# Antibody variants against a Flavobacterium choice-of-anchor D protein

An aspartate, flanked by a glutamate and another aspartate, sat in a short acidic loop at this site on the choice-of-anchor D domain-containing protein from Flavobacterium. The binder was an antibody Fv with chains VH and VL.

Target sequence: MVQSGFVSLPFTEDDSTTIEDVTSLTISNYGTTALTVSVNGVPRTVPAFNADIGVPFGSFNIPGDGTATAKLEIKFAFVGGTGNAILDYRKLIHPLNC

Starting Fv: VH: QVQLQESGPGLVKPSETLSLTCTVSGFSLSWYSIHWVRQAPGKGLEWLGVIYPRGRTRYNTPFTSRLTISVDTSKNQFSLKLSSVTAADTAVYYCARSHSQAFDHWGQGTLVTVSS VL: EIVLTQSPDFQSVTPKEKVTITCRASQSVFLLLHWYQQKPDQSPKLLIKHISESVSGIPSRFSGSGSGTDFTLTINSLEAEDAATYYCQQSYGFLATFGQGTKLEIK

This is the structural model for those sequences.
Amino acid sequence: MVQSGFVSLPFTEDDSTTIEDVTSLTISNYGTTALTVSVNGVPRTVPAFNADIGVPFGSFNIPGDGTATAKLEIKFAFVGGTGNAILDYRKLIHPLNC
Amino acid sequence: QVQLQESGPGLVKPSETLSLTCTVSGFSLSWYSIHWVRQAPGKGLEWLGVIYPRGRTRYNTPFTSRLTISVDTSKNQFSLKLSSVTAADTAVYYCARSHSQAFDHWGQGTLVTVSS
Amino acid sequence: EIVLTQSPDFQSVTPKEKVTITCRASQSVFLLLHWYQQKPDQSPKLLIKHISESVSGIPSRFSGSGSGTDFTLTINSLEAEDAATYYCQQSYGFLATFGQGTKLEIK
Repeated sequence: MVQSGFVSLPFTEDDSTTIEDVTSLTISNYGTTALTVSVNGVPRTVPAFNADIGVPFGSFNIPGDGTATAKLEIKFAFVGGTGNAILDYRKLIHPLNC
Repeated sequence: QVQLQESGPGLVKPSETLSLTCTVSGFSLSWYSIHWVRQAPGKGLEWLGVIYPRGRTRYNTPFTSRLTISVDTSKNQFSLKLSSVTAADTAVYYCARSHSQAFDHWGQGTLVTVSS
Repeated sequence: EIVLTQSPDFQSVTPKEKVTITCRASQSVFLLLHWYQQKPDQSPKLLIKHISESVSGIPSRFSGSGSGTDFTLTINSLEAEDAATYYCQQSYGFLATFGQGTKLEIK
């Protein structure tokens, strides 16, 4: 029997985290400054909300496939060093190996 | 492999400046914040401040006028300076790395005694 | 400033018993509450992060629980080596803060 957990972590400063047994994740940028998220060393931009030009808040998503798990090193770099992002992820509760 | 080590003088005279160095290895300074924490003899842990990967600092309120935290990335060294010390500043001083917002690695600590 | 108040300040305990230590925050710290162990003459060591998340290398007898403002560290079968001072710490506020500590001694 396989069980799935759910974890949410807020980030307001440049920071890093390592998460394990991950089946899916979403990183959402709720701040007004752009965010670069590096996952296992590969950067991408998660844009900020900008009402003046109609830009909704950005997100980065790794959808689950129901079986695979990953160990992810995630690094957050905000323009100006501060921001408001949330990392949501699901993980395997009963992993075969830890 | 991740290591932090504090160093500095063991004795500082009152009204002078306490100056400490934290030398780090085994991780990239670009991705972790370094915190300073002290512990007076027989007392609990007191958070002093933090320096973030791009050099921004935050200081605990009682120390904002006396505390400076800095980094020399070319030497993998962090510095703490606390001015105008008194006997109340006698403590073991630790540096610690933050990962996932928790302090996952600590130095061994260095005792600083403020005495004439 | 977010104040963390631990209870008890001190507890004398018997090996193999279950021990609980509480931490109360003056306001919600959400998931950002962590526990540390400090043995005499040693640096603190991270035991539990984010209320209940296990840390590599930490015995499974240590567990954490709670939410919002009320948190608990549990040692399910105390061993002699667990004699130490335990601290909670929050990382939600602008300034990090520690609880005052809870000292455990072995009877």

All structures and binding effects described here were computed, so they are plausible estimates rather than measurements. Numbering is sequential along each chain and follows no antibody scheme.

At the start, VH Pro53 and Arg54 met that aspartate, target Asp14, while VH Tyr52, Arg56 and Arg58 gathered around target Glu13. VH Trp31 lay against target Lys75, and VH His99 and Ser100 followed the target strand from Ser16 to Thr18. VH Gln101 and VL Leu32 touched target Pro10, and VL His50 touched target Leu9.

Variant 1. According to the structural model, VH R54K increased binding to the target. In CDR-H2, lysine kept arginine's salt bridge to target Asp14 and its hydrogen bond to the target Phe78 backbone, and also packed against Asp14. The slimmer cation may have fitted more closely here. This variant became the parent.

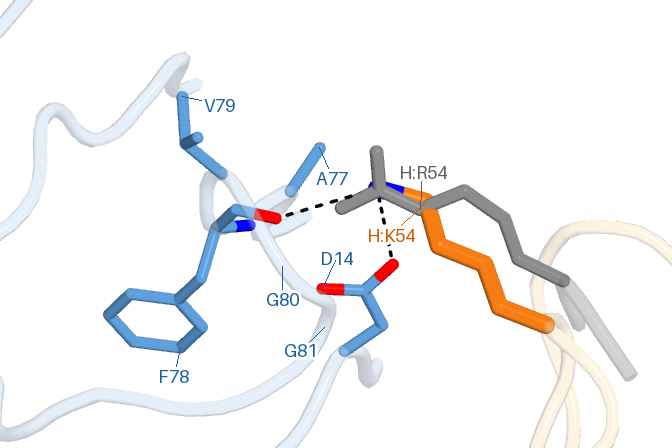
VH R54K near target Asp14 and Phe78, with the old side chain gray, the new one orange and target residues blue. In every panel, a dashed line is a polar contact in that particular model; a bond that most other predictions lack is treated as absent in the text.

Variant 2. There was reason to expect that VH Y32N+P53Y made binding weaker. Either residue at VH 32 only grazed target Ser16, and tyrosine at VH 53 rested on target Asp14 as proline had. Nearby, VH His99 lost its contacts with target Ser16, although VH Trp31 gained contacts with target Ser16 and Phe76. Removing the rigid proline may have shifted the loops, but neither mutation was tested alone. The parent stayed.

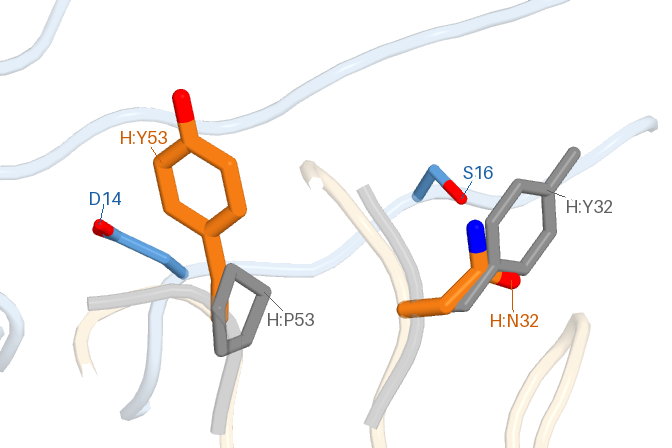
VH Y32N+P53Y with target Asp14 and Ser16.

Variant 3. The VH W31Q variant was dropped, with far worse predicted binding. In CDR-H1, tryptophan had packed against target Lys75 and Ala77 while its backbone hydrogen-bonded to target Ser16. With glutamine, the Fv could not be placed reliably, suggesting that a flexible polar chain was a poor substitute for the broad ring.

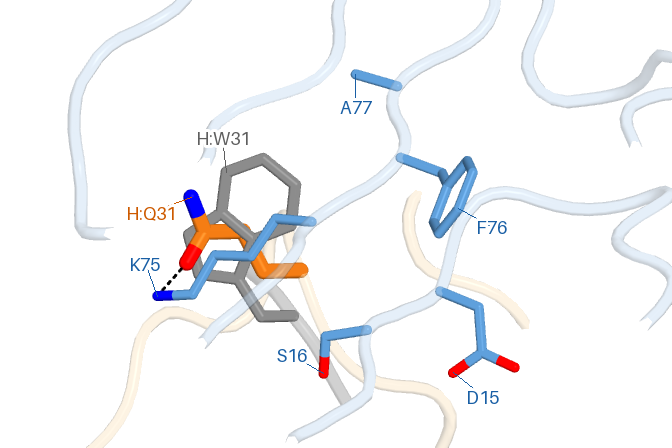
VH W31Q with target Ser16, Lys75 and Ala77.

Variant 4. In the model, VH W31V sharply decreased binding and was rejected. No dependable arrangement of the complex emerged. Valine is hydrophobic but probably too short to span target Lys75 and Ala77 as tryptophan had.

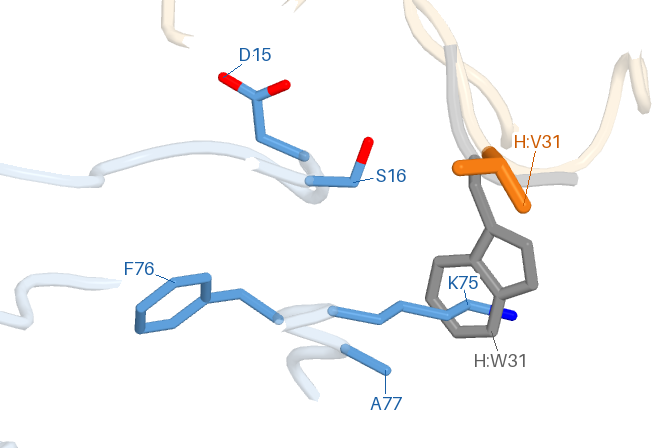
VH W31V beside target Lys75, Phe76 and Ala77.

Variant 5. VH K54T was expected to make binding much weaker, and the parent was retained. Threonine lacks the charge and reach with which lysine had engaged target Asp14 and Phe78. The complex was too uncertain to show whether those losses or threonine's own shape were responsible.

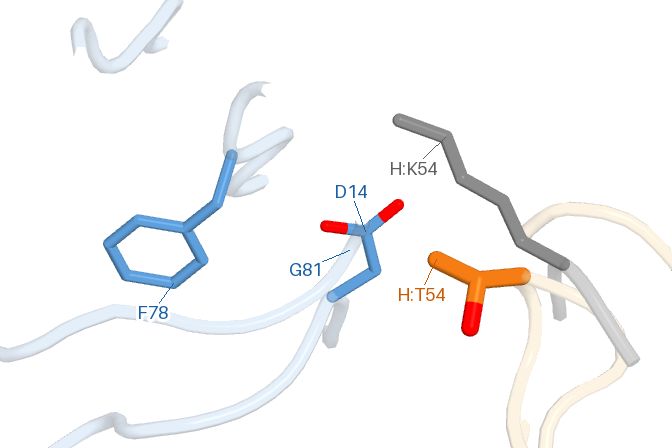
VH K54T, overlaid on the parent's pose, with target Asp14, Phe78 and Gly81.

Variant 6. The VH Q101Y variant brought no clear predicted gain or loss. In CDR-H3, tyrosine preserved glutamine's hydrogen bond to the target Pro10 backbone and added packing against target Pro10 and Phe11. There was apparently room for a ring but little benefit from it, so glutamine stayed.

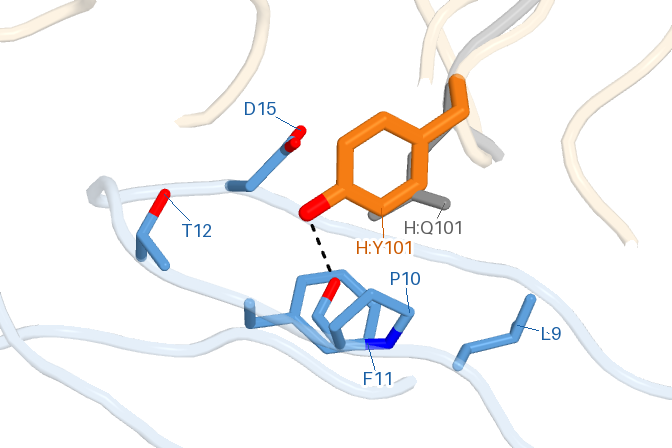
VH Q101Y with target Pro10 and Phe11.

Variant 7. According to the model, VH K54S left binding about the same, and the parent kept lysine. Serine still touched target Asp14 but gave up the salt bridge and the bond to target Phe78. New hydrogen bonds, from VH Ser30 to target Lys75 and from VH Arg56 to target Thr82, may have compensated. Positive charge thus seemed dispensable here, and threonine's difficulty may have been its branched shape.

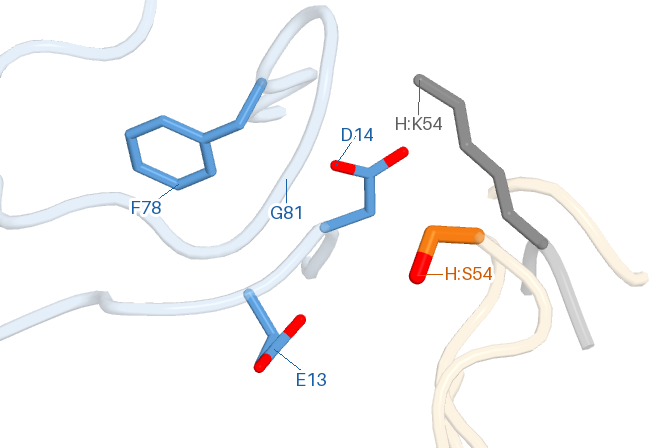
VH K54S with target Glu13, Asp14 and Phe78.

Variant 8. There was reason to expect much weaker binding from VH P53E, which was discarded. Proline had rested against target Asp14, whereas glutamate yielded no trustworthy complex. A carboxylate there could repel the acidic target loop, and losing proline could also loosen CDR-H2.

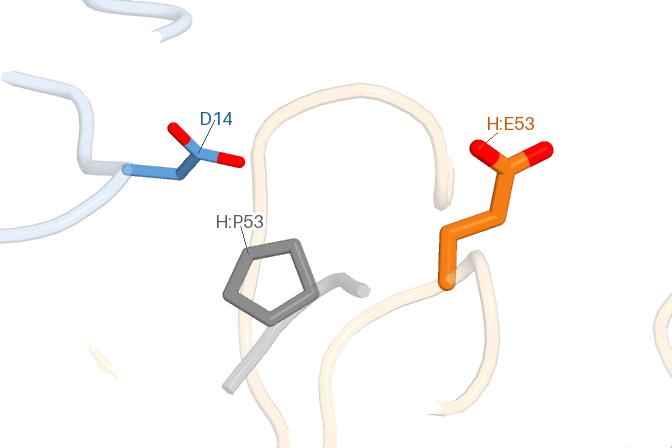
VH P53E with target Asp14.

Variant 9. The VH Q101V variant was set aside, predicted to bind far worse. Its position on the target was unresolved. Glutamine and tyrosine had both hydrogen-bonded to the target Pro10 backbone, which valine's short, nonpolar side chain cannot do. That difference plausibly explained the loss.

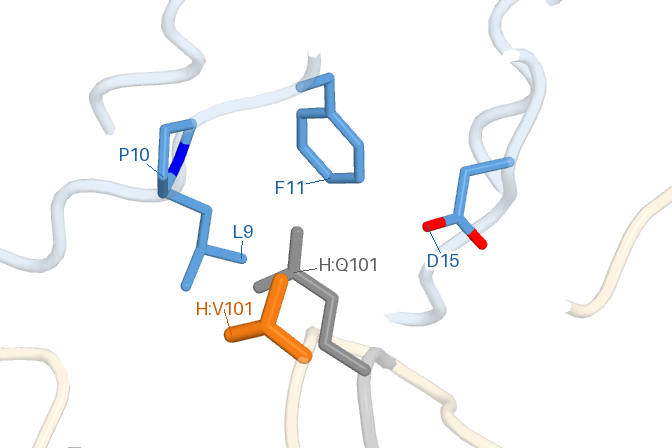
VH Q101V with target Leu9, Pro10 and Phe11.

Variant 10. Modelling indicated that VH W31Q+S100E greatly decreased binding, so neither mutation was kept. VH Ser100 had fitted against target Thr17 and hydrogen-bonded along Ser16 to Thr18, but the variant had no reliable placement. Glutamate might crowd that strand. However, W31Q had been very damaging alone, so the effect of S100E remained unknown.

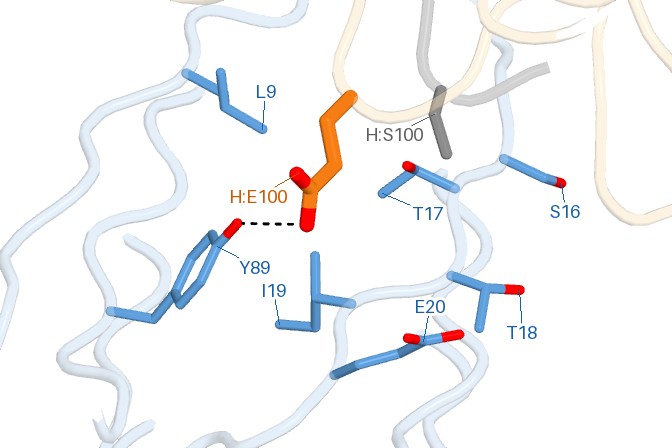
VH S100E with target Ser16, Thr17 and Thr18.

Variant 11. VH Y52L was expected to weaken binding severely and was not retained. Tyrosine had lain against target Glu13, while leucine left the binding geometry uncertain. A flat ring may have supported the glutamate side chain better than a branched aliphatic group could.

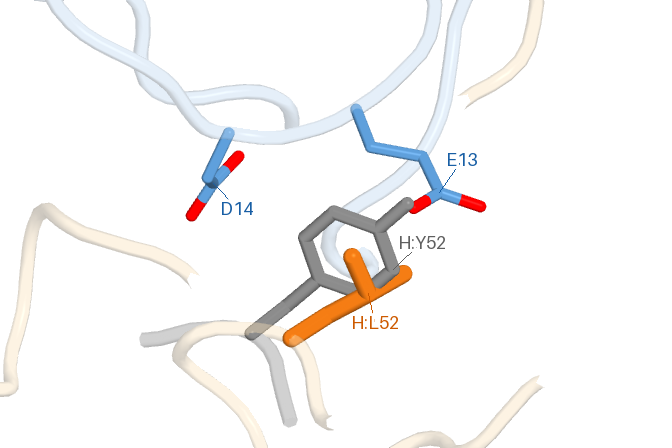
VH Y52L with target Glu13 and Asp14.

Variant 12. The VH S33Q variant was a keeper, predicted to bind better. Serine in CDR-H1 had made no consistent target contact. Glutamine hydrogen-bonded to the target Asp14 backbone and to target Asp15, and VL Leu31 gained packing against target Leu9. The longer side chain apparently carried its amide to partners beyond serine's reach. This became the parent, with VH Lys54 still in place.

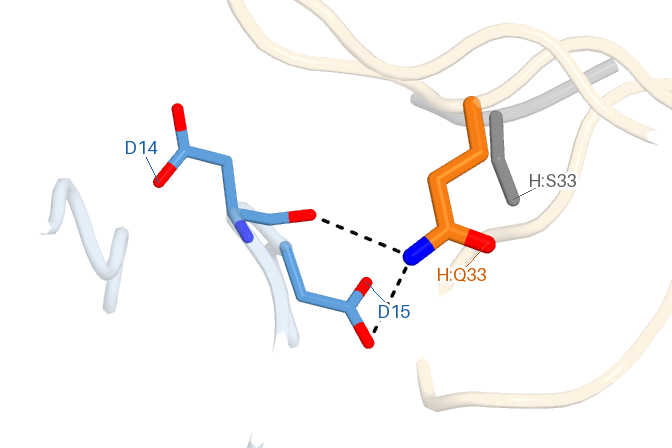
VH S33Q with target Asp14 and Asp15.

Variant 13. According to the structural model, VH L29D+K54R increased binding. Leucine had made no lasting target contact, whereas aspartate formed a salt bridge with target Lys75. Arginine kept the bonds to target Asp14 and Phe78 but lost lysine's packing. VH Trp31 added contacts with target Asp14 and Asp15, and VH Arg56 with target Gly81. The new charge pair was a plausible contributor, though neither mutation was isolated in this parent. Both were carried forward.

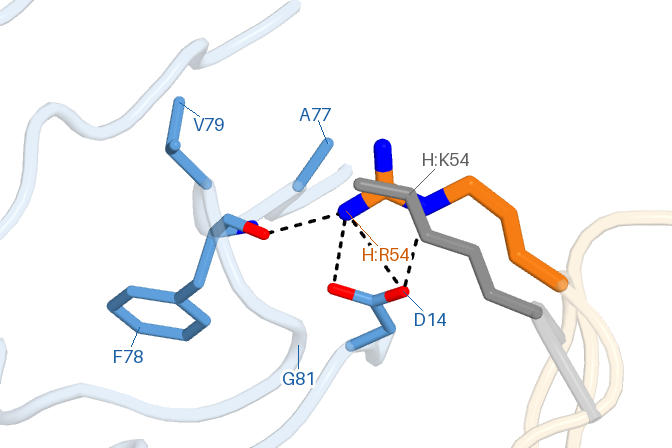
VH K54R with target Asp14 and Phe78.

Variant 14. There was reason to expect that VH R54D made binding far weaker, so arginine stayed. No credible complex remained to inspect. Serine had been tolerated in an earlier parent, but aspartate replaced the salt bridge partner of target Asp14 with a like charge, probably causing repulsion.

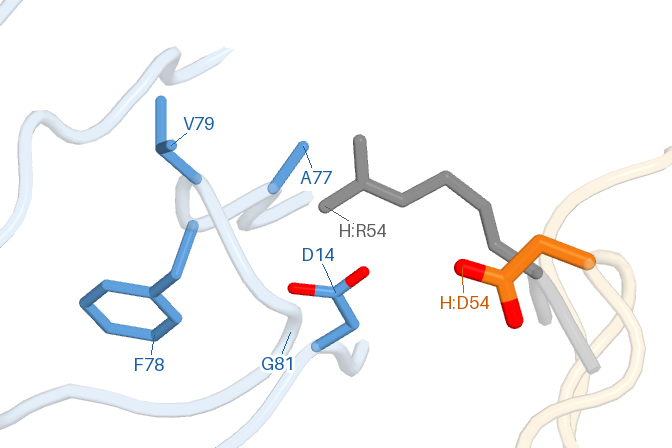
VH R54D with target Asp14, Phe78 and Gly81.

Variant 15. The VH W31S+R56I variant was dropped for much poorer predicted binding, and its placement was uncertain. It removed both the ring that covered target Asp14, Lys75 and Ala77 and the arginine that paired with target Glu13. Earlier variants made the loss of tryptophan a likely cause, but the two effects could not be separated.

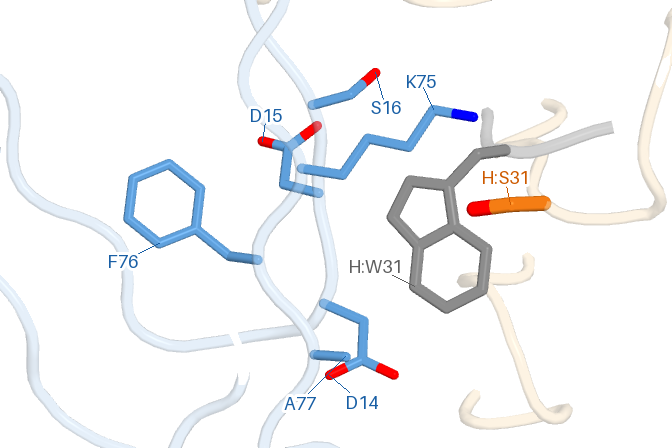
VH W31S with target Asp14, Lys75 and Ala77.

Variant 16. In the model, VH Y52N greatly decreased binding, and the parent stood. Where tyrosine had packed against target Glu13, asparagine only brushed Glu13 and Asp14. VH Arg56 lost its salt bridge to target Glu13 and its contact with Gly81, while VH Gln33 traded its bond to target Asp15 for one to Glu13. Together with Y52L, this suggested that the ring helped organize its neighbours.

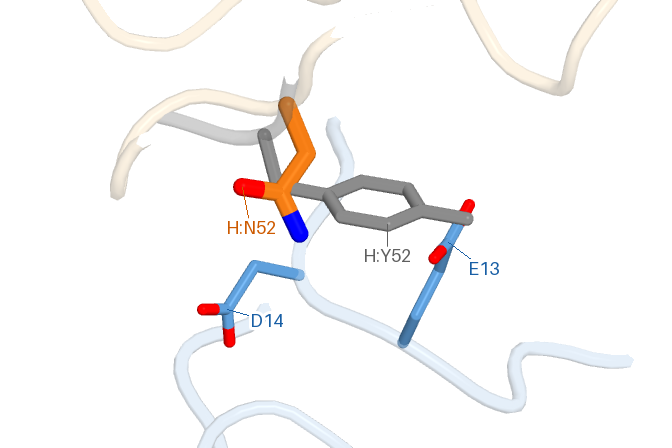
VH Y52N with target Glu13 and Asp14.

The best design overall was variant 13. Because VH 54 had returned to arginine, it differed from the start only by VH L29D+S33Q. It was predicted to bind far better than the starting Fv, with moderate confidence in the modelled interface.

Final Fv: VH: QVQLQESGPGLVKPSETLSLTCTVSGFSDSWYQIHWVRQAPGKGLEWLGVIYPRGRTRYNTPFTSRLTISVDTSKNQFSLKLSSVTAADTAVYYCARSHSQAFDHWGQGTLVTVSS VL: EIVLTQSPDFQSVTPKEKVTITCRASQSVFLLLHWYQQKPDQSPKLLIKHISESVSGIPSRFSGSGSGTDFTLTINSLEAEDAATYYCQQSYGFLATFGQGTKLEIK

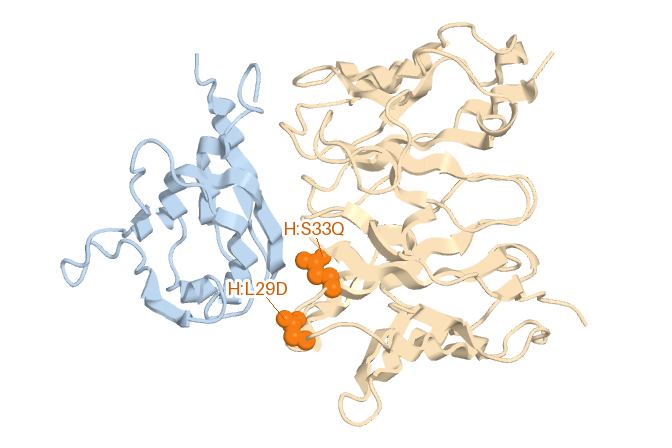
The whole final complex, with the target pale blue, the binder pale orange and the VH L29D+S33Q side chains as orange spheres.

The predictions favored a binder that held the target's acidic loop with aromatic and polar side chains. Tryptophan at VH 31 and tyrosine at VH 52 supplied packing that no tested replacement matched. Glutamine at VH 33 reached target Asp14 and Asp15, and the best design paired aspartate at VH 29 with target Lys75. VH 54 accepted lysine, arginine or serine, while VH 101 suited a long hydrogen bond donor such as glutamine or tyrosine. The VH arginines at 56 and 58, the strand contacts of VH His99 and Ser100, and VL packing on target Leu9 and Pro10 completed the interface, though none was tested individually.

The predictions argued against smaller, nonaromatic residues at VH 31 or 52, acids at VH 53 or 54 beside target Asp14, and short, beta-branched side chains at VH 54 or 101.